The target was a DUF211 domain-containing protein from Halobacteria.

Target sequence: MAPIRRLVLDVLKPHSPSTVEFAREVAASTGVAGVNTTLLETDREVQNLRIIAEGEDIDVDEVERRIGDLGGTVHSIDEVVAGERLVEYRDQPQDWSPS

Starting minibinder sequence: SNLSPEEREIAREKIREYRAILAEYDKINKVYMRENEEAKQAVIEALGGDPELAEEVLREQKKAHTKRMKPVFKVQVKIMRAIKELEEALQ

Computed backbone of the complex, before any changes:
Amino acid sequence: MAPIRRLVLDVLKPHSPSTVEFAREVAASTGVAGVNTTLLETDREVQNLRIIAEGEDIDVDEVERRIGDLGGTVHSIDEVVAGERLVEYRDQPQDWSPS
Amino acid sequence: SNLSPEEREIAREKIREYRAILAEYDKINKVYMRENEEAKQAVIEALGGDPELAEEVLREQKKAHTKRMKPVFKVQVKIMRAIKELEEALQ
Repeated sequence: MAPIRRLVLDVLKPHSPSTVEFAREVAASTGVAGVNTTLLETDREVQNLRIIAEGEDIDVDEVERRIGDLGGTVHSIDEVVAGERLVEYRDQPQDWSPS
Repeated sequence: SNLSPEEREIAREKIREYRAILAEYDKINKVYMRENEEAKQAVIEALGGDPELAEEVLREQKKAHTKRMKPVFKVQVKIMRAIKELEEALQ
């Protein structure tokens, strides 16, 4: 079973609890080693956060549950990195040029 | 704050009703997320040979998806706030 190493989520949340509380709660999830949150937009009642969780074997269901318990809703999963091993530098087609 | 036994029971009944409504919104949210995933897959299938165009279209679809989700979530926020006020009154 390939472990989940990274999740990039967009989350709608009420203004309370704070972005800090969301970050701490997600970071407490099993398999999460670190969390970065970015406020993408806000209005009077709702904030849209980008949450990046990284770890060696993230429990995705627990991350989603903790977000839901705080009143947030995951509305988009923008990136998932899974891997049995570390992906090294890749040979990319880097010589095509913007013209 | 101090509520009579009857008032406390009314508040609990309202909380149960509000939580049932939130459960229905959760189902709607899952449908919208599923539709968004299907739309992303359709773009990849149609435009996979032009990854720069596909990325631009996916970015625009993401904006539309967020725009559709926000008003639904704003209703959920109002319901969650009503529940919180009732819970505070019951303490």

All structures and binding effects described here were predicted by computation, and none was measured.

Per the model, the first binder mutant, Asn36Phe/Phe73Val, probably left affinity about the same. Valine 73 on helix 2 kept target Leu12 and Thr73 but lost the ring's contacts with target Lys13, Pro14, Val46 and Gly72. Binder Phe36 on helix 1 only grazed target His75 and Ser76, so the contacts did not explain this tolerance. The starting sequence remained the working design.

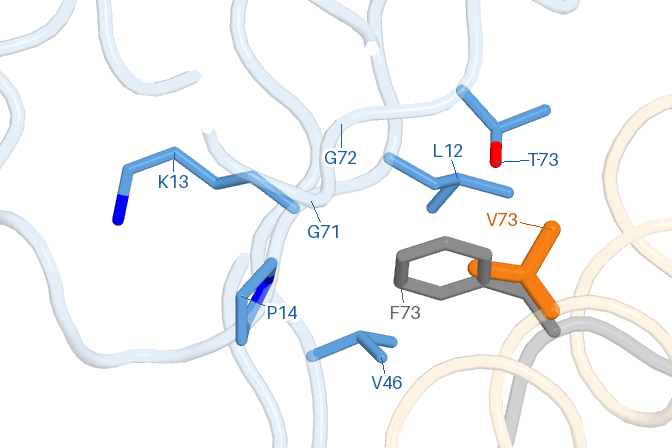
Phe73Val beside target Leu12, Pro14, Val46 and Thr73, with the old side chain gray, the new one orange and target residues blue. Here and below, any dashes link polar atoms that lie close in one sampled model; only those that persist from model to model count as bonds in the text.

Glu52Met/Phe73Ser/Met80Leu gave a large predicted affinity loss. Binder Ser73 touched target Leu12 and hydrogen-bonded to target His75, but gave up the ring's other contacts, and the binder shifted. Binder position 52 stayed off the interface, while Leu80 still met target Gly71. A small polar residue plausibly suited the largely nonpolar patch poorly.

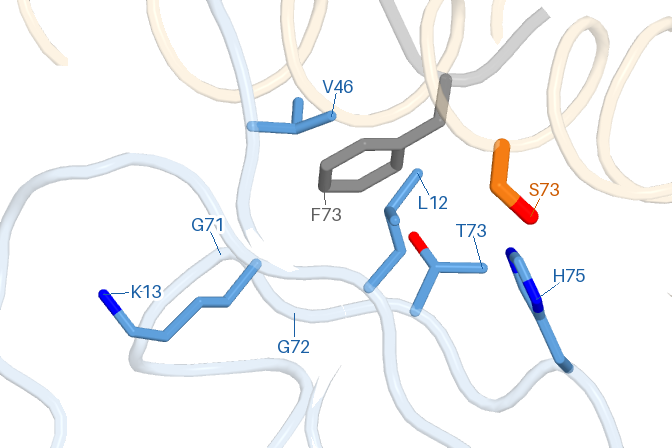
Phe73Ser with target Leu12, Val46, Thr73 and His75.

The Met33His/Val77Ile mutant showed poorer predicted binding. Binder Met33 had rested against target Val74, His75 and Ile77; histidine hydrogen-bonded to the backbone of the first two but lost Ile77. Binder Ile77 kept valine's contact with target Pro14, which suggested that the cost lay in making position 33 polar.

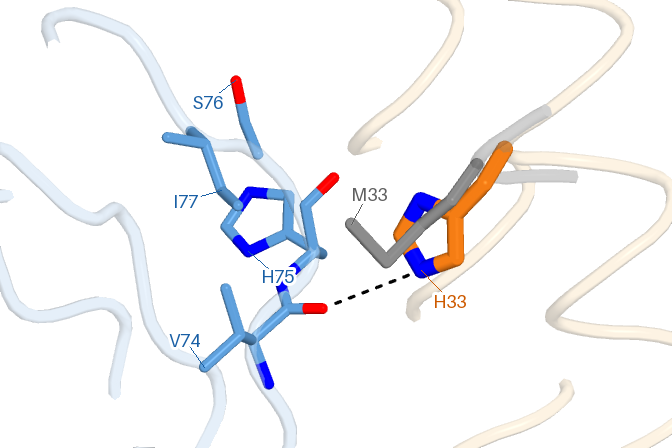
Met33His with target Val74, His75, Ser76 and Ile77.

According to the model, Asn36Gln/Glu52Asn/Lys62Ser probably lowered affinity. Binder Lys62 had formed salt bridges with target Asp10 and Asp78, which the short, neutral serine scarcely reached. Neither Gln36 nor Asn52 of the binder engaged the target, leaving the lost charge pairing as the likeliest cause.

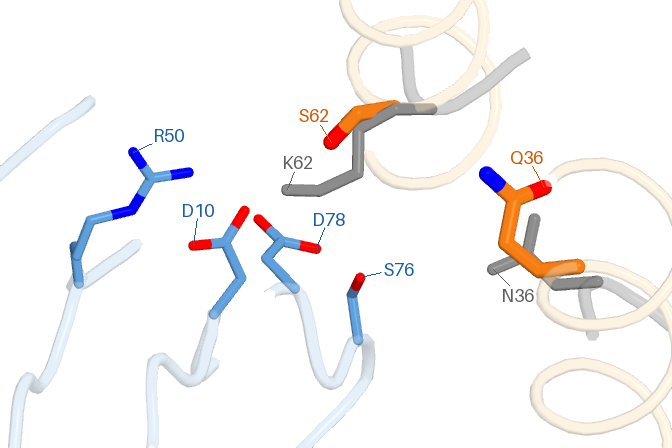
Lys62Ser and Asn36Gln with target Asp10, Arg50, Ser76 and Asp78.

Glu37Gln/Met69Phe/Phe73Tyr produced a predicted affinity gain and became the working design. Binder Gln37 hydrogen-bonded to the backbone of target Ile77, which glutamate had only brushed. Binder Phe69 extended methionine's contact with target His75 to Leu12 and Thr73. Binder Tyr73 kept a ring against target Leu12, Lys13, Val46 and Thr73 and added hydrogen bonds to the target backbone at Leu12 and Gly71. Each swap could have helped, and none was tested alone.

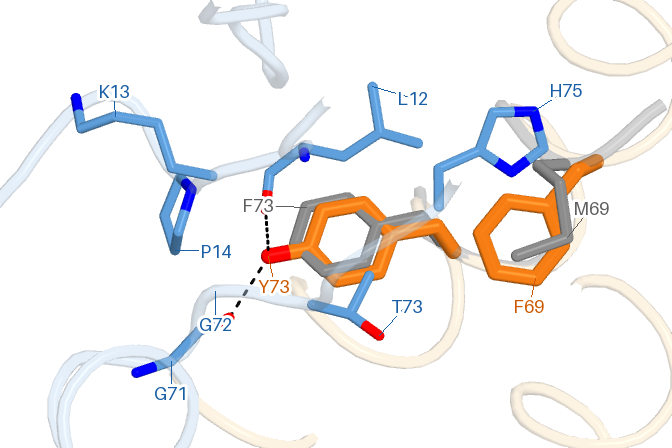
Phe73Tyr and Met69Phe with target Leu12, Gly71, Thr73 and His75.

The Lys62Asn/Phe69Asn mutant showed much poorer predicted binding than the new working design. Binder Asn62 lost the salt bridges to target Asp10 and Asp78, and binder Asn69 retained only target His75. Binder Lys40 also released the backbone of target Ile77. New hydrogen bonds from binder Asn29 apparently could not replace the charge pairing and aromatic packing.

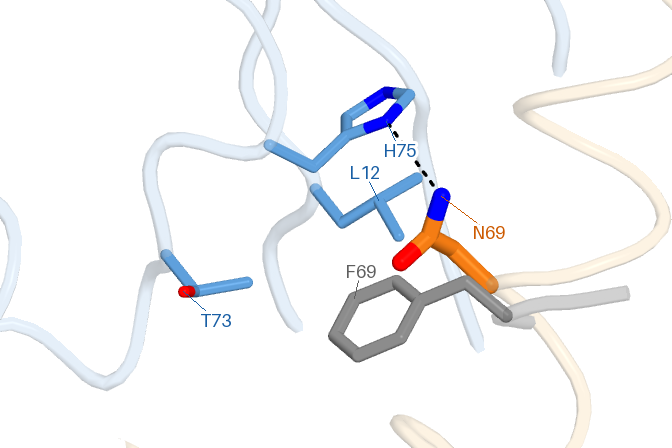
Phe69Asn with target Leu12, Thr73 and His75.

Per the model, Asn29Tyr/Phe69Pro/Lys70His probably reduced affinity sharply. The binder could not be placed reliably, so its new contacts were unknown. The swaps removed the Phe69 ring and the lysine that had paired with target Glu41 and Asp43, and enlarged a residue near target Thr73. Proline may also have disrupted helix 2.

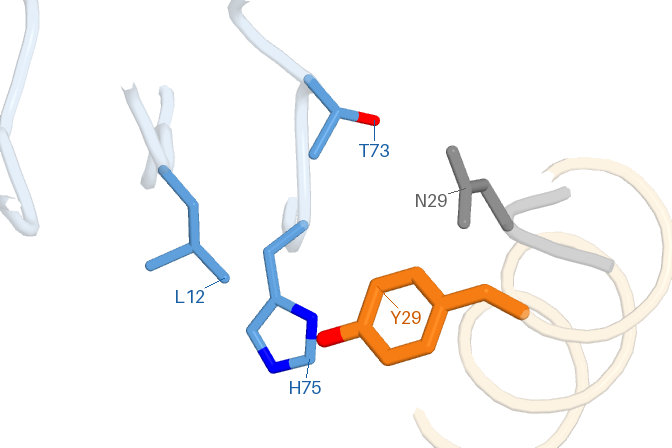
Asn29Tyr laid onto the working design's pose, with target Leu12, Thr73 and His75.

Gln37Leu/Lys70Ala led to a large predicted affinity loss. Leucine's side chain could not reproduce the hydrogen bond to the backbone of target Ile77, and alanine gave up the salt bridges to target Glu41 and Asp43. Binder Lys74 also lost its bridge to target Glu45. Polar contacts thus disappeared from both helices, and their separate costs were unresolved.

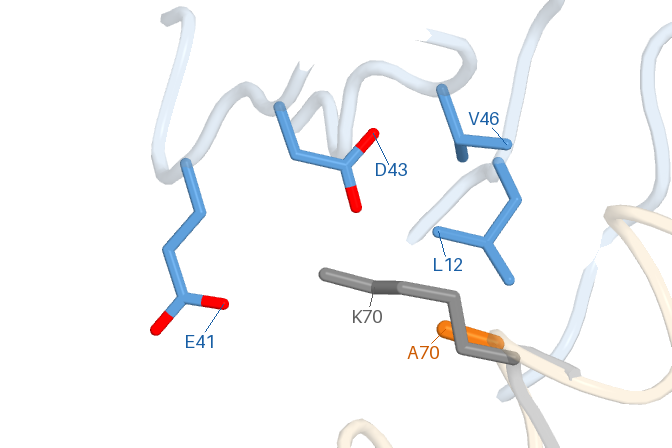
Lys70Ala with target Leu12, Glu41, Asp43 and Val46.

The Tyr73Trp/Val77Tyr mutant displayed far weaker modelled binding. Binder Trp73 hydrogen-bonded to target Thr73 but lacked tyrosine's bonds to the target backbone, while binder Tyr77 still lay against target Pro14. The binder moved, and its Lys74 came away from target Val46, suggesting that the two enlarged side chains crowded this region.

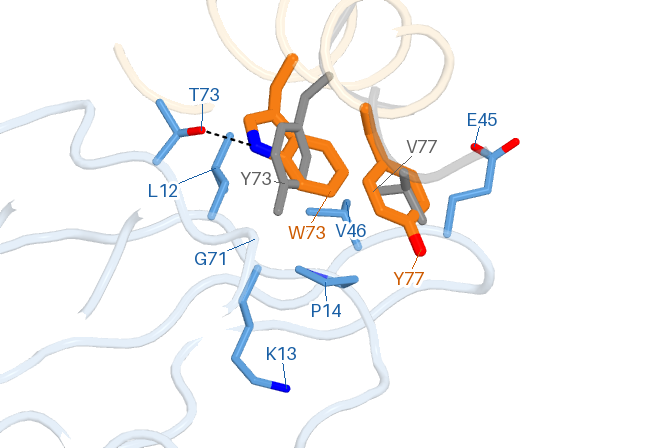
Tyr73Trp and Val77Tyr with target Leu12, Pro14, Val46 and Thr73.

In the model, Val77Leu probably had little effect on affinity, and it was not carried forward. Leucine met target Pro14 just as valine had. This helix 2 position seemed to accommodate a slightly larger aliphatic side chain without profiting from it.

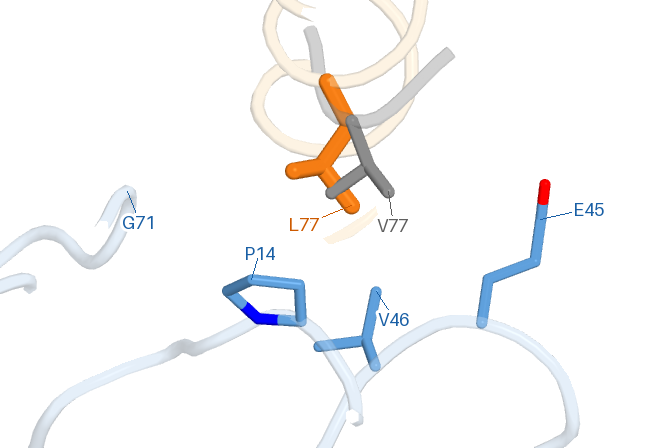
Val77Leu with target Pro14, Glu45, Val46 and Gly71.

Met33Leu/Lys70Asn/Lys74Arg came out near parity in predicted affinity and was not adopted. Binder Leu33 spread along target Val74 through Ile77. Meanwhile, binder Asn70 lost the bridges to target Glu41 and Asp43, and binder Arg74 held target Asp43 but not Glu45 or Val46. Better contact along helix 1 may have offset the losses on helix 2.

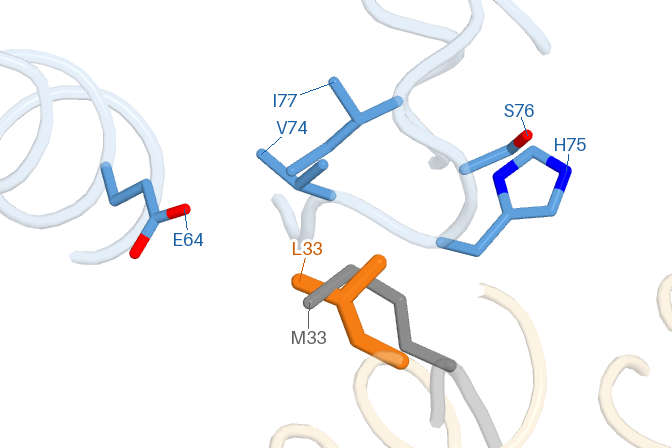
Met33Leu with target Val74, His75, Ser76 and Ile77.

The Asn29Leu/Thr66Pro/Tyr73Lys mutant showed much poorer computed binding. Binder Pro66 lost threonine's hydrogen bond to target His75 and may have distorted helix 2. Binder Lys73 kept the backbone bond to target Gly71 but lost that to Leu12, and brought a charge to a largely nonpolar patch. Target Thr73 gained contact with binder Leu29 but lost binder Phe69.

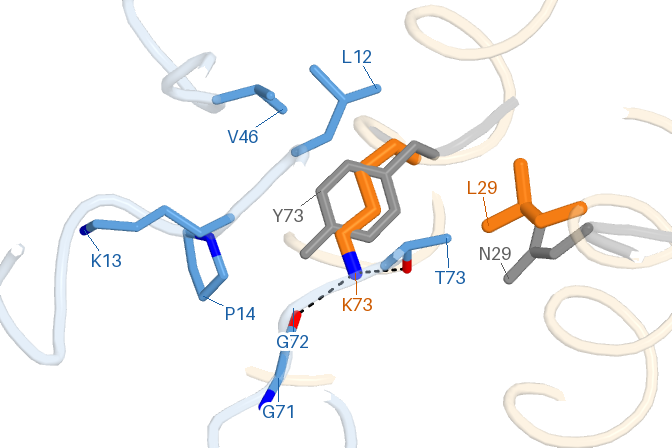
Tyr73Lys and Asn29Leu with target Leu12, Val46, Gly71 and Thr73.

Per the model, Asn36His probably raised affinity, and it entered the working design. Asparagine had only skimmed target His75 and Ser76, whereas histidine lay against Ser76 and hydrogen-bonded to it. Neighbouring binder Gln37 also settled against target Ile77. The imidazole ring appeared to offer both the shape and the polarity to engage the serine, a bond that neither phenylalanine nor glutamine had made.

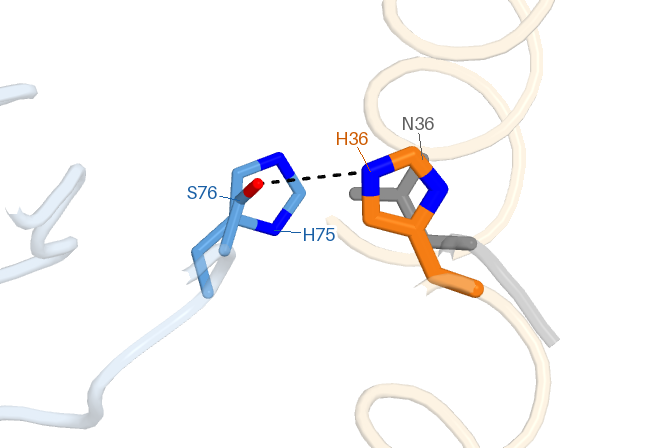
Asn36His with target His75 and Ser76.

Met80Arg caused a large predicted affinity loss. Methionine, late in helix 2, had rested on target Gly71, which arginine hardly touched. Glycine leaves the backbone open to close packing, and a flexible nonpolar side chain presumably suited that surface better than a strongly hydrated charge.

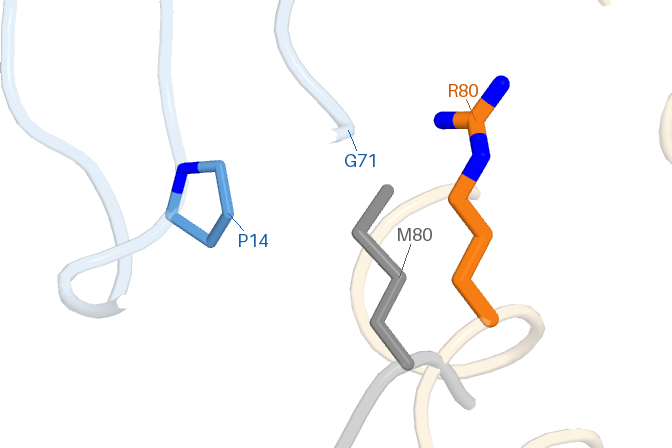
Met80Arg with target Pro14 and Gly71.

The Glu13Ala/Met33Leu mutant showed better predicted binding, and both swaps joined the working design. Binder Leu33 contacted target His75, Ser76 and Ile77, exchanging methionine's Val74 contact for Ser76. Binder position 13 had no lasting contact before or after. A better nonpolar fit along the target strand was the simpler explanation, although alanine could have helped by stabilizing helix 1.

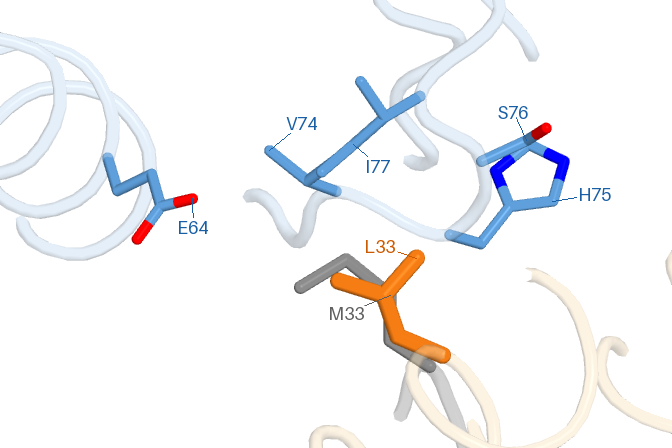
Met33Leu beside target Val74, His75, Ser76 and Ile77.

According to the model, Gln37Glu/Arg81Glu/Ala82Lys probably weakened affinity. Binder Glu37 preserved glutamine's contacts with target Ile77, binder Glu81 lost a marginal contact with target Glu45, and binder Lys82 stayed clear of the target. The contacts explained little, though added negative charge near an acidic target surface may have been unfavorable.

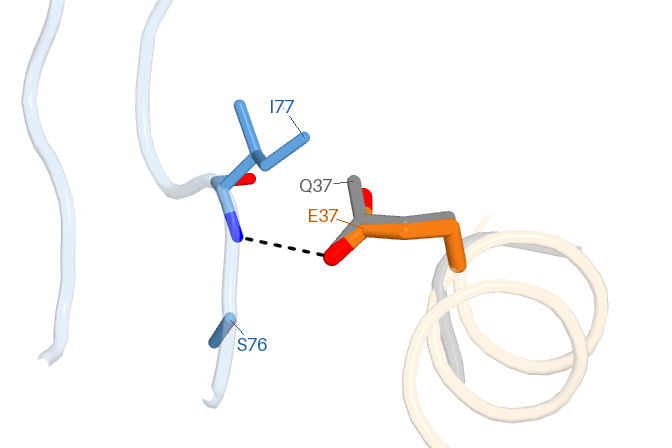
Gln37Glu with target Ser76 and Ile77.

Arg16Ala/Gln37Glu/Met80Ile gave a predicted affinity loss. Binder Glu37 kept the backbone hydrogen bond to target Ile77 but no longer packed against it. Nearby, binder His36 lost its hydrogen bond to target Ser76, and binder Lys40 its bridge to target Asp78. Binder Ile80 still met target Gly71 and position 16 lay off the interface, so glutamate was again implicated without being isolated.

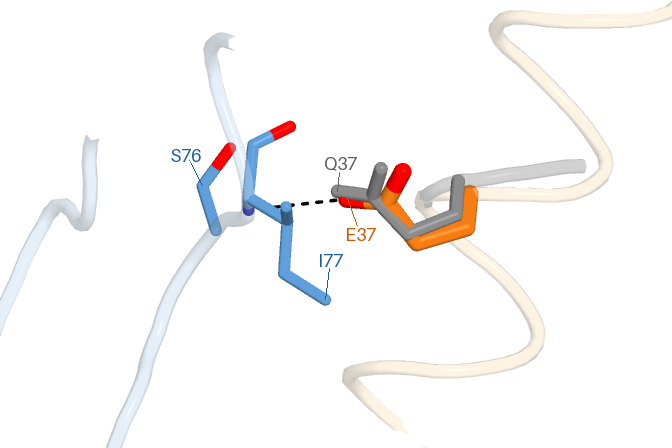
Gln37Glu beside target Ser76 and Ile77.

The Lys40Val/Lys70Tyr/Met80Asn mutant showed poorer predicted binding. Binder Val40 lost target Ile77 and Asp78, and binder Asn80 lost target Gly71. Binder Tyr70 traded lysine's salt bridges for a hydrogen bond to target Asp43 and contact with target Leu12 and Val46. This apparently did not compensate for a looser helix 1, where Leu33 left target Ile77 and His36 left target Ser76.

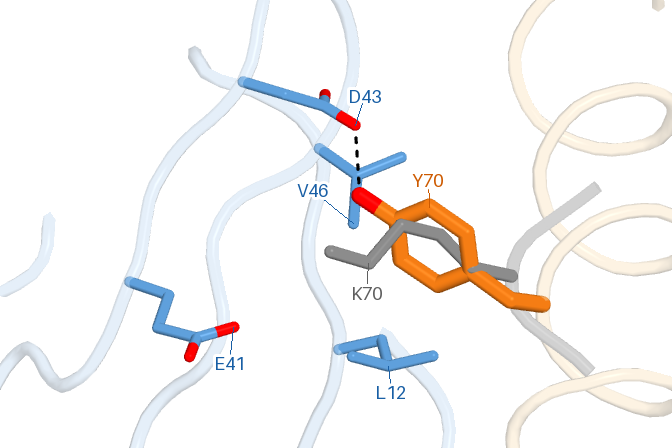
Lys70Tyr with target Leu12, Glu41, Asp43 and Val46.

The best design overall carried Glu13Ala/Met33Leu/Asn36His/Glu37Gln/Met69Phe/Phe73Tyr. Its interface was modelled with confidence, and its predicted binding was far better than that of the starting minibinder.

Final sequence: SNLSPEEREIARAKIREYRAILAEYDKINKVYLREHQEAKQAVIEALGGDPELAEEVLREQKKAHTKRFKPVYKVQVKIMRAIKELEEALQ

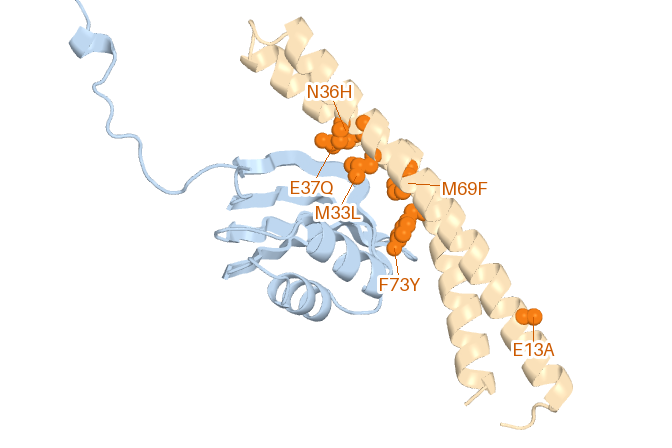
The final complex, with the target pale blue, the binder pale orange and side chains that differ from the start as orange spheres.

Overall, the predictions favored a binder whose helix 1 followed the target strand from His75 to Asp78. This took a nonpolar leucine at 33, a histidine at 36 to bond with target Ser76, a neutral glutamine at 37 for the backbone of target Ile77, and a lysine at 40 for target Asp78. On helix 2, they favored aromatic Phe69 and Tyr73 over target Leu12 and Thr73, with the tyrosine also bonding to the target backbone. Around these rings, binder His65 and Thr66 held target His75, Met80 covered target Gly71, and lysines at 62, 70 and 74 paired with target Asp10, Asp78, Glu41, Asp43 and Glu45.

The clearest choice to avoid was arginine at binder position 80. On the evidence of combined swaps, the predictions also disfavored proline within helix 2, histidine at 33, glutamate or leucine at 37, short neutral residues at 62, asparagine at 69, and serine, lysine or tryptophan at 73.